# Fitting a minibinder to the helical face of LexA

A lone tryptophan, with its broad indole ring, is the most distinctive residue of this site on the LexA repressor from an unclassified Marinomonas. The rest of the site is mostly helical, mixing phenylalanines and methionines with polar and charged side chains. The binder is a 66-residue miniprotein. Nothing here has been measured at the bench: the structures and all changes in binding are computed.

Target sequence: MSSAASMTNQRLDIARKFLSMPSSEQKWMEPAFENAALFHLQSALMGLLQEVKQAYHLSSEIDLLKLSQDAKSKQISIPVINELMELQANQSSWFSQLQHAFEASLKCHPNFYNAKQSNLIVSAVDDRSASMTYLNALTELTLRFREESSEY

Starting binder: NKVTPDKLRDFFKDLQKDMRKIGGSYLKVPGVTADDVLNLDLDAVDFSDEEAVARAIFLFAPGGSN

Co-folded model of the target and the binder:
Amino acid sequence: MSSAASMTNQRLDIARKFLSMPSSEQKWMEPAFENAALFHLQSALMGLLQEVKQAYHLSSEIDLLKLSQDAKSKQISIPVINELMELQANQSSWFSQLQHAFEASLKCHPNFYNAKQSNLIVSAVDDRSASMTYLNALTELTLRFREESSEY
Amino acid sequence: NKVTPDKLRDFFKDLQKDMRKIGGSYLKVPGVTADDVLNLDLDAVDFSDEEAVARAIFLFAPGGSN
Repeated sequence: MSSAASMTNQRLDIARKFLSMPSSEQKWMEPAFENAALFHLQSALMGLLQEVKQAYHLSSEIDLLKLSQDAKSKQISIPVINELMELQANQSSWFSQLQHAFEASLKCHPNFYNAKQSNLIVSAVDDRSASMTYLNALTELTLRFREESSEY
Repeated sequence: NKVTPDKLRDFFKDLQKDMRKIGGSYLKVPGVTADDVLNLDLDAVDFSDEEAVARAIFLFAPGGSN
């Protein structure tokens, strides 16, 4: 297993650990743990993109659009990149919802917390089952990519 | 079941062990080094203190804008 794949796997596992925390009587803990999980899911996505970059010898930085453009310039069709681009265009997809949830979680980023005690967020879309859906979808996509690329 | 300070300590110890396996390559919080996270003495942290718990979540969250 490549070093990049090991890092992706561990970020997904850490996200699962944060989402699996028992309920707390301290109401601020649950959204804080979910926000930490969203950070790890975003990091796992970057890990998946790193795996794709390595498997296809792409030159651009780790960014979905730039990797897509690099692949097109090299006349390479990369199924996982094409799928992520399609998901991003669909505002109701799990991928678009994950990106919106991660962006919303930035208000609970530790730098904001240290500057403002009241920056804990009770999100209207803060649903632990939704974050678990994102985790499972990203995990499944990652496994499909690895099977398709046979890069291991 | 109630989340207790001892359960929180165990959670962060397990997380710290997992992060040691991957090293500090994902730590991007300004002003926080890999050493600050991976070598933090979690037995010295007061997990009954809300501010201490919030700081632990901060230190173990990956990423942040540069």

Each round mutates the parent sequence, meaning the best binder so far. At the outset, the binder cannot be placed on LexA with any certainty.

## Helix 3, helix 1 and the binder's aromatic residues

Round 1 makes F58W in the binder's third helix, and predicted binding is essentially unchanged. Tryptophan offers a larger ring and a hydrogen-bond donor, but neither version docks reliably, so the extra surface alone is apparently not enough. The parent sequence keeps Phe58.

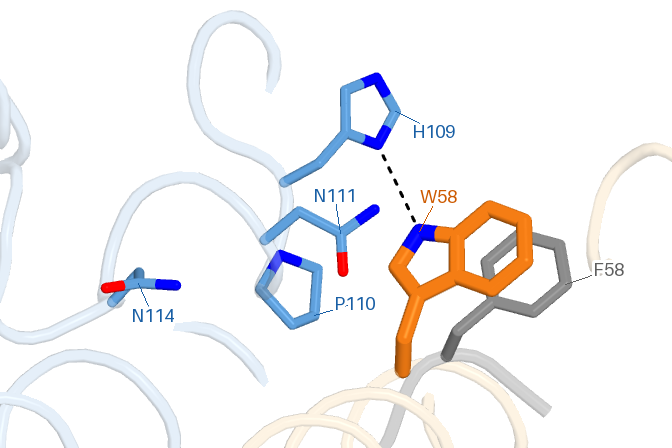
F58W, with the old side chain in gray, the new one in orange, and target residues His109, Pro110, Asn111 and Asn114 in blue. Only one of the repeated predictions is pictured each time, with dashes for its possible hydrogen bonds; the description keeps to bonds found in a majority of the models.

Round 2 combines K21L with F58Y and ranks about level with the parent sequence. Helix 1 trades a positive charge for a hydrophobic side chain, while the ring in helix 3 gains a hydroxyl. The binder's placement stays uncertain, and neither mutation is kept.

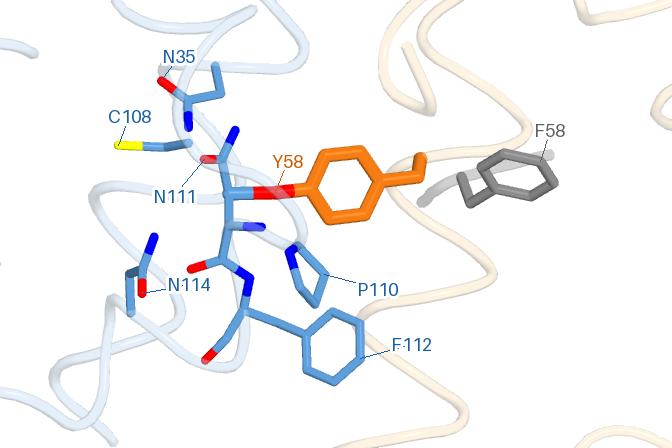
F58Y beside target residues Asn35, Cys108, Pro110 and Phe112.

In round 3, V3S and L15F give a predicted loss and are dropped. The first makes the binder's N-terminal loop more polar, and the second puts a bulkier, stiffer side chain on helix 1. There are no trustworthy contacts to show which is responsible.

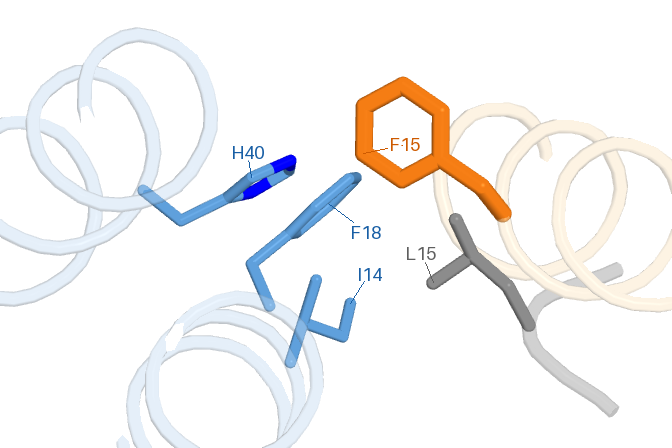
L15F with Ile14, Phe18 and His40 of the target.

Round 4 pairs F11W with F58A, and the variant ranks lower. It enlarges a ring on helix 1 while removing one from helix 3. Either could disturb hydrophobic packing, but the docking is too uncertain to tell, and the parent sequence stands.

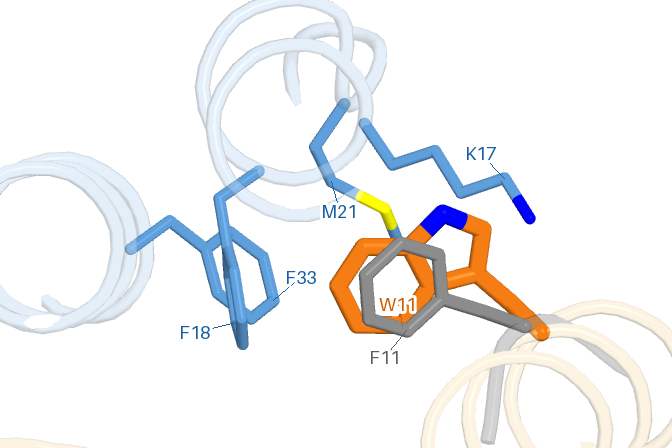
F11W near target residues Lys17, Phe18, Met21 and Phe33.

With F11Y and D18E in round 5, predicted binding is reduced. Both are conservative changes to helix 1, one adding a hydroxyl and the other lengthening an acidic side chain by a carbon. No dependable interface emerges to explain the loss, and both are discarded.

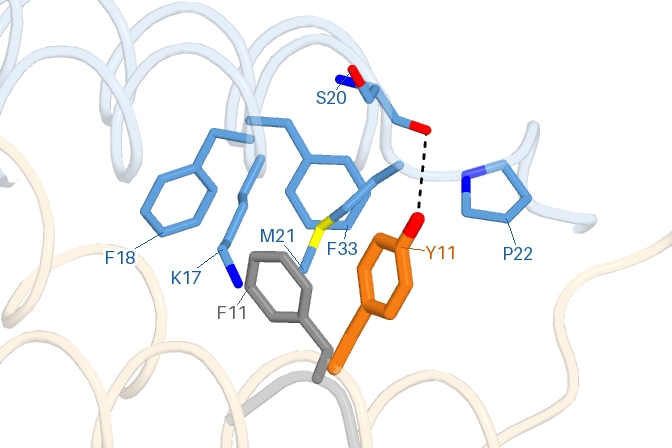
F11Y alongside the target's Lys17, Phe18, Met21, Pro22 and Phe33.

Round 6 tests A61F alone, which is expected to reduce affinity and is not kept. A methyl group late in helix 3 becomes a full benzyl group. The position may have little room, though that is only an inference while the binding geometry remains unsettled.

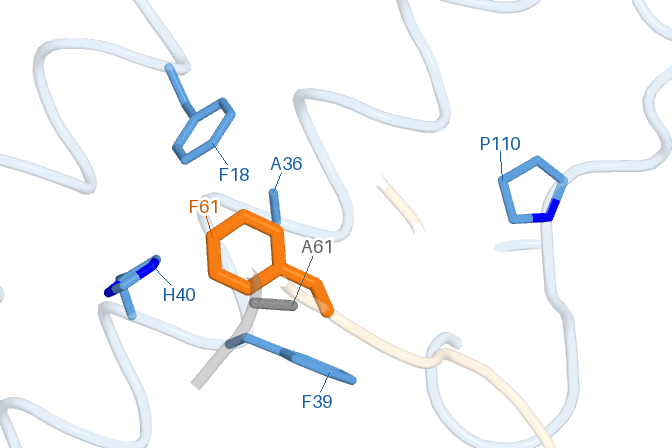
A61F with target residues Phe18, Ala36, Phe39 and His40.

Round 7 brings L8I and F11L, and the pair ranks worse. Helix 1 stays hydrophobic, but it acquires a beta-branched residue, generally less comfortable in a helix, and loses an aromatic ring. The complex is too poorly defined to separate these effects, and neither mutation stays.

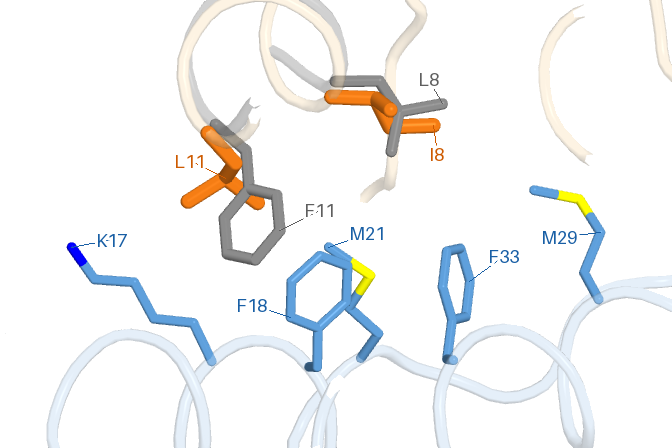
F11L and L8I, with the old binder overlaid on the new pose, near target Lys17, Phe18, Met21, Met29 and Phe33.

F60D, in round 8, is a predicted loss. It replaces a large nonpolar group on helix 3 with a short carboxylate, which would be costly if the position is buried. No reliable contacts confirm that reading, and the binder retains Phe60.

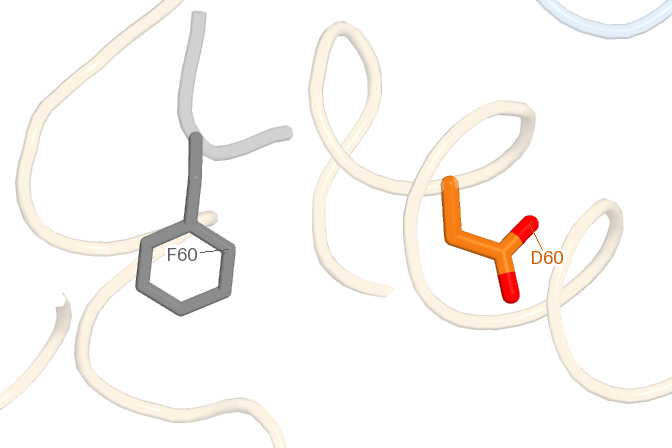
F60D, with the old binder overlaid on the new pose and no target residue near enough to draw.

Round 9 introduces V3F and P30A, with no appreciable change in rank. One binder loop gains an aromatic ring and another loses the backbone restraint of proline. The binder still finds no definite seat on LexA, so the parent sequence stays as it is.

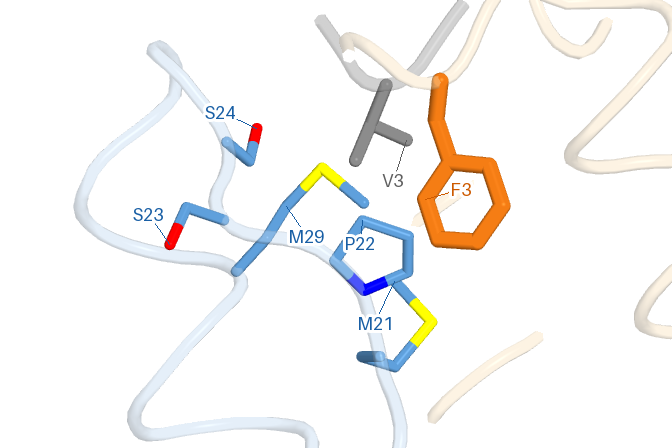
V3F beside target residues Met21, Pro22, Ser23, Ser24 and Met29.

Round 10 takes F11W by itself, and it ranks lower. Again there are no firm contacts to interpret, but this time the loss belongs to one mutation. Variants with tryptophan, tyrosine or leucine here have all fallen behind, suggesting that the retained Phe11 suits the binder, although only tryptophan has been tested alone.

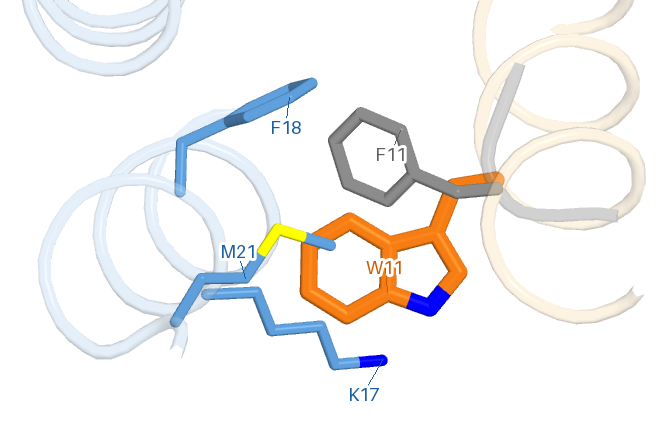
F11W, with the old binder superposed on the new pose, near target Lys17, Phe18 and Met21.

## Around the target's Phe112 and Arg11

Round 11 combines L38D with F58W and yields a large predicted gain. The binder now adopts a well-defined position, with its Trp58 lying against the target's His109 and Phe112, both good partners for an indole. Asp38, on binder helix 2, makes no persistent contact with LexA.

Since F58W alone changes little in round 1, L38D evidently matters, either by itself or together with the tryptophan. The contacts do not say why, though an effect on the binder's own fold is possible. Both mutations enter the parent sequence.

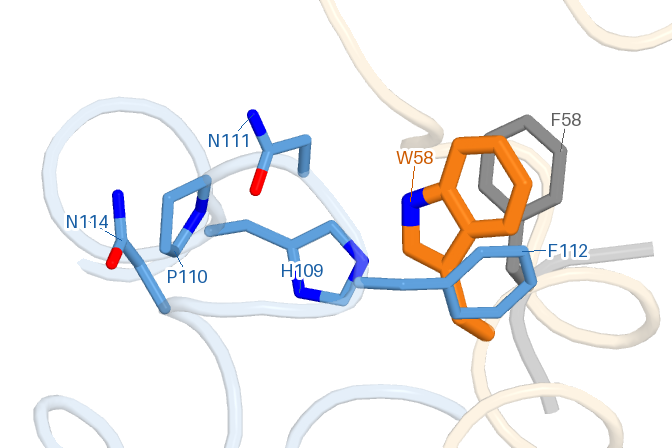
F58W with the target's His109, Pro110, Asn111, Phe112 and Asn114.

In round 12, G24K and S65A are expected to reduce affinity sharply. In the parent sequence, the loop residue Gly24 hydrogen-bonds through its backbone to target Arg11, while binder Ser65 has no lasting partner on LexA. The variant no longer docks convincingly and is dropped. Lysine may resist a backbone shape that glycine allows, and it brings a positive charge toward an arginine, but the two mutations are not tested apart.

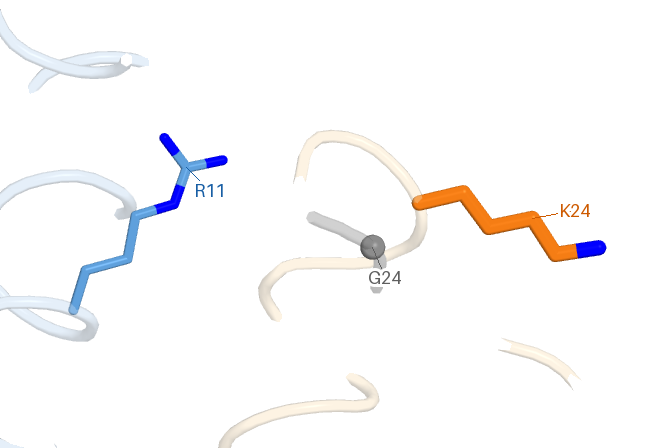
G24K next to Arg11 of the target.

Round 13 makes G63D, which ranks far worse. Binder Gly63, near the end of helix 3, has no stable target contact to lose, yet with aspartate the whole placement becomes uncertain. Lost side-chain contacts cannot explain this; perhaps the position needs glycine's flexibility or cannot house a charge. The glycine stays.

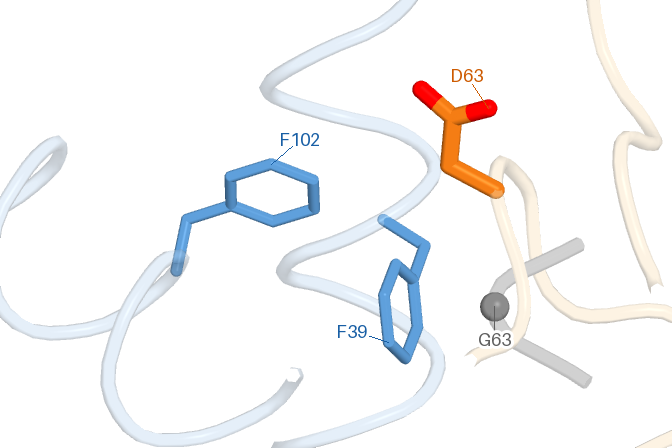
G63D, with the variant overlaid on the earlier pose, near target Phe39 and Phe102.

Predicted binding is greatly reduced by R55D and S65A in round 14. Binder Arg55 rests against target Phe112, whereas Asp55 makes no consistent contact, and neither serine nor alanine at binder position 65 engages LexA. Arginine's long chain and flat cationic head suit an aromatic neighbor much better than a short carboxylate does.

Farther away, binder Gly24 loses its hydrogen bond to target Arg11, and binder Tyr26 and Leu27 come away from target Met46 and Ser43, respectively. Neither mutation is carried forward.

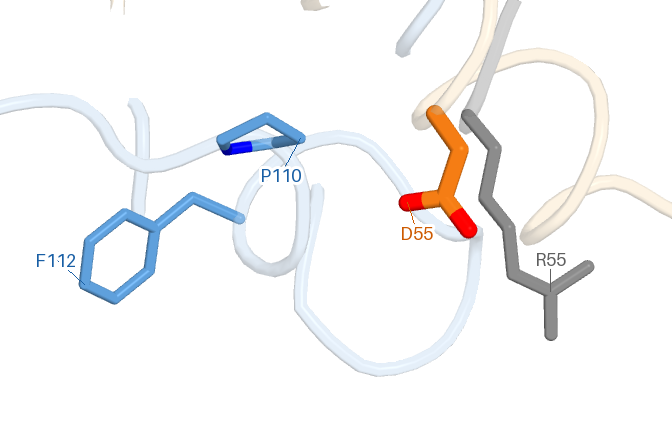
R55D beside target residues Pro110 and Phe112.

Round 15 joins M19L to R55D, and the result is a large predicted loss. On binder helix 1, Leu19 meets target Ile14 just as methionine does, while binder Asp55 again gives up target Phe112. The binder's loop also rearranges: its Ser25 touches target Met7 and takes over from Gly24 in bonding to target Arg11, and its Tyr26 leaves target Met7 and Met46. R55D is common to this round and the previous one, making it the likelier cause, though it is never isolated. The parent sequence is unchanged.

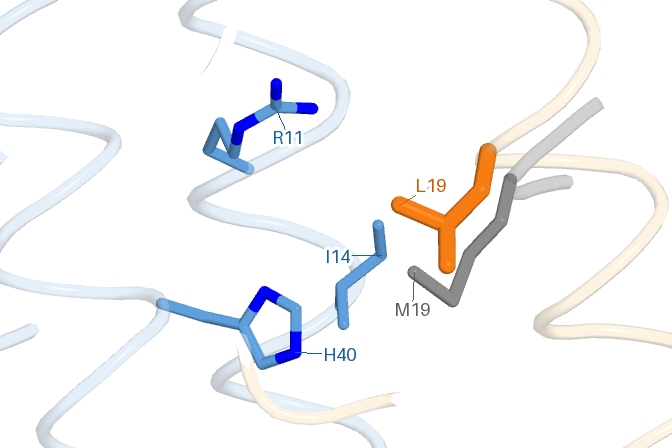
M19L with Arg11, Ile14 and His40 of the target.

## The target's helical face, from Trp28 to Met46

Round 16 makes the single mutation P62A, and predicted binding is greatly improved. Binder Pro62 only grazes target Arg11, Phe39 and His40, and alanine merely brushes Phe39, so the side chain's own contacts explain little. The additions come elsewhere, as binder Ala54 settles against target Phe112 and the backbone of binder Gly64 hydrogen-bonds to target Arg11.

Proline lacks an amide hydrogen and constrains the chain, so removing it plausibly lets the end of helix 3 sit more comfortably. Ala62 joins the parent sequence.

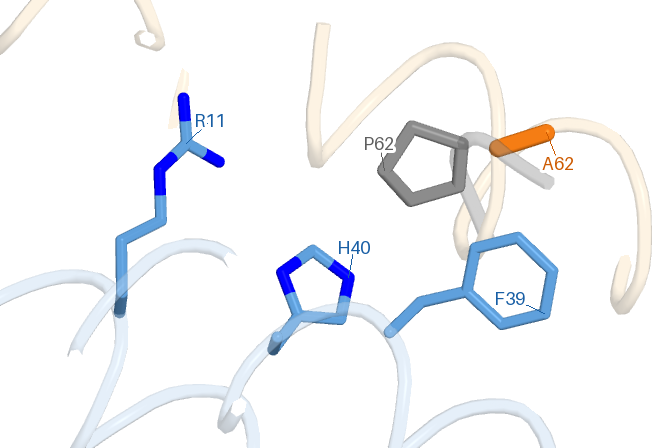
P62A near target residues Arg11, Phe39 and His40.

Round 17, with I22G and L27A, ranks lower. Both mutations shorten hydrophobic side chains in the loop after helix 1. Binder Ile22 lies against target Met7 and Gln10, whereas glycine only skims Gln10. Binder Leu27 nestles among target Phe39, Gln42, Ser43, Met46 and Phe102, and alanine holds none of them steadily.

The two contacts gained in round 16 also vanish, as does one between binder Tyr26 and target Gln50. The loop probably needs nonpolar bulk to anchor it, though each position's share is unknown. Both original residues stay.

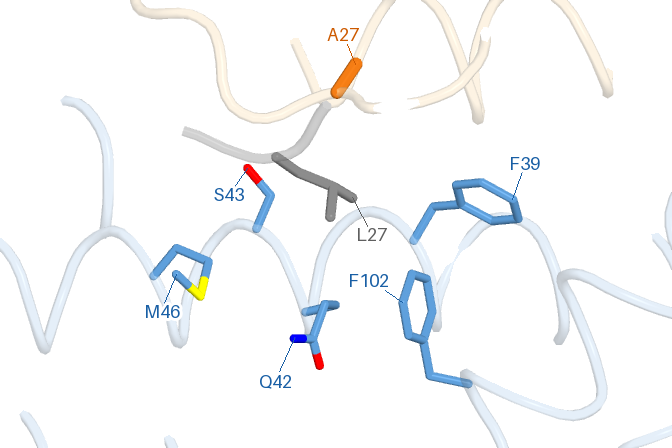
L27A with target residues Phe39, Gln42, Ser43, Met46 and Phe102.

V53H and A62E, in round 18, produce a steep predicted loss. Beforehand, binder Val53 sits against target Trp28 and Met29, and binder Ala62 lightly touches target Phe39; afterward, no reliable complex forms in the model. Each mutation puts a larger, polar group beside hydrophobic target residues, so either could be responsible. Both are set aside.

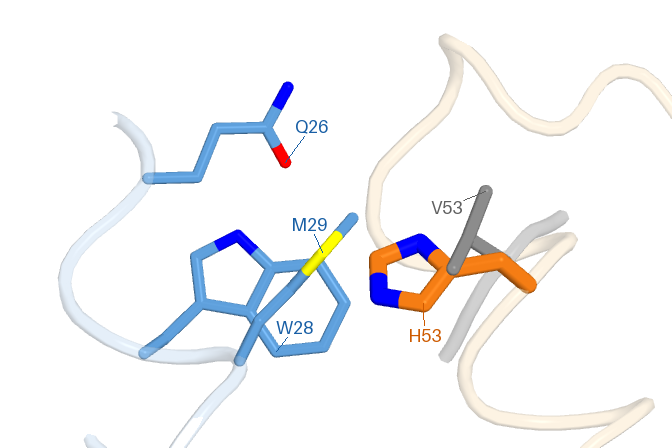
V53H, with the variant superposed on the earlier pose, near target Gln26, Trp28 and Met29.

Round 19 pairs M19L with A61G and is expected to enhance affinity. Binder Leu19 preserves the contact with target Ile14. Binder Ala61 leans on target Ala36 and Phe39, while glycine instead makes a backbone hydrogen bond to target His40. Binder Ala62 now packs properly against target Phe39, and binder Val29 reaches target Leu106, although binder Leu27 slips off target Ser43 and Met46.

Removing the methyl may let the backbone approach more closely, which would also fit the loss with phenylalanine in round 6. Neither mutation is tested alone, so the gain belongs to the pair, and both are kept.

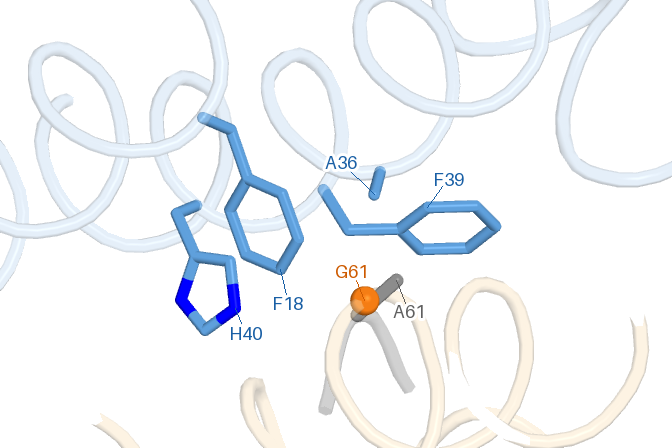
A61G beside the target's Phe18, Ala36, Phe39 and His40.

## The interface as a whole

The best design comes from round 19. It carries M19L, L38D, F58W, A61G and P62A, ranks far higher than the starting binder, and has a confidently predicted interface.

Its sequence: NKVTPDKLRDFFKDLQKDLRKIGGSYLKVPGVTADDVDNLDLDAVDFSDEEAVARAIWLFGAGGSN

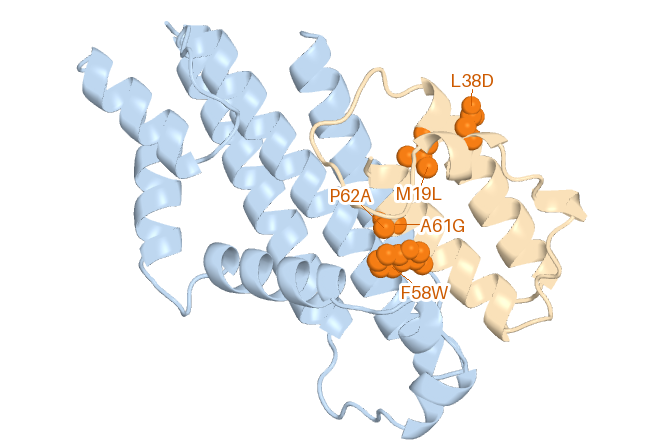
The whole final complex, with the target in pale blue, the binder in pale orange and side chains that differ from the start as orange spheres.

The predictions favor a binder that covers LexA's hydrophobic surface with two helices and a loop. Helix 1 should present phenylalanine at position 11 to target Lys17, Phe18 and Met21, and leucine-sized side chains at 15 and 19 to target Ile14. Binder Asp14 and Asp18 add salt bridges to target Lys17, although Asp18 also lies near the like charge of target Asp13. In the binder's loop, the favored pattern is hydrophobic bulk at Ile22, Tyr26, Leu27 and Val29, with Gly24 offering its backbone to target Arg11.

On helix 3, the nonpolar Val53, Ala54 and Ile57 cover the target's Trp28. Binder Trp58, favored in company with Asp38, ends up against target Phe39 and Tyr113. Binder positions 61 to 64 do best as glycine and alanine, leaving the backbone free to reach target His40 and Arg11.

The predictions argue most directly against tryptophan at binder position 11, aspartate at 60 or 63, phenylalanine at 61 and proline at 62. Paired mutations also caution against lysine at 24, histidine at 53, aspartate at 55, glutamate at 62 and trimming the loop's hydrophobic anchors. Overall, they favor nonpolar side chains over the target's rings and very small residues where the binder's backbone makes the contact.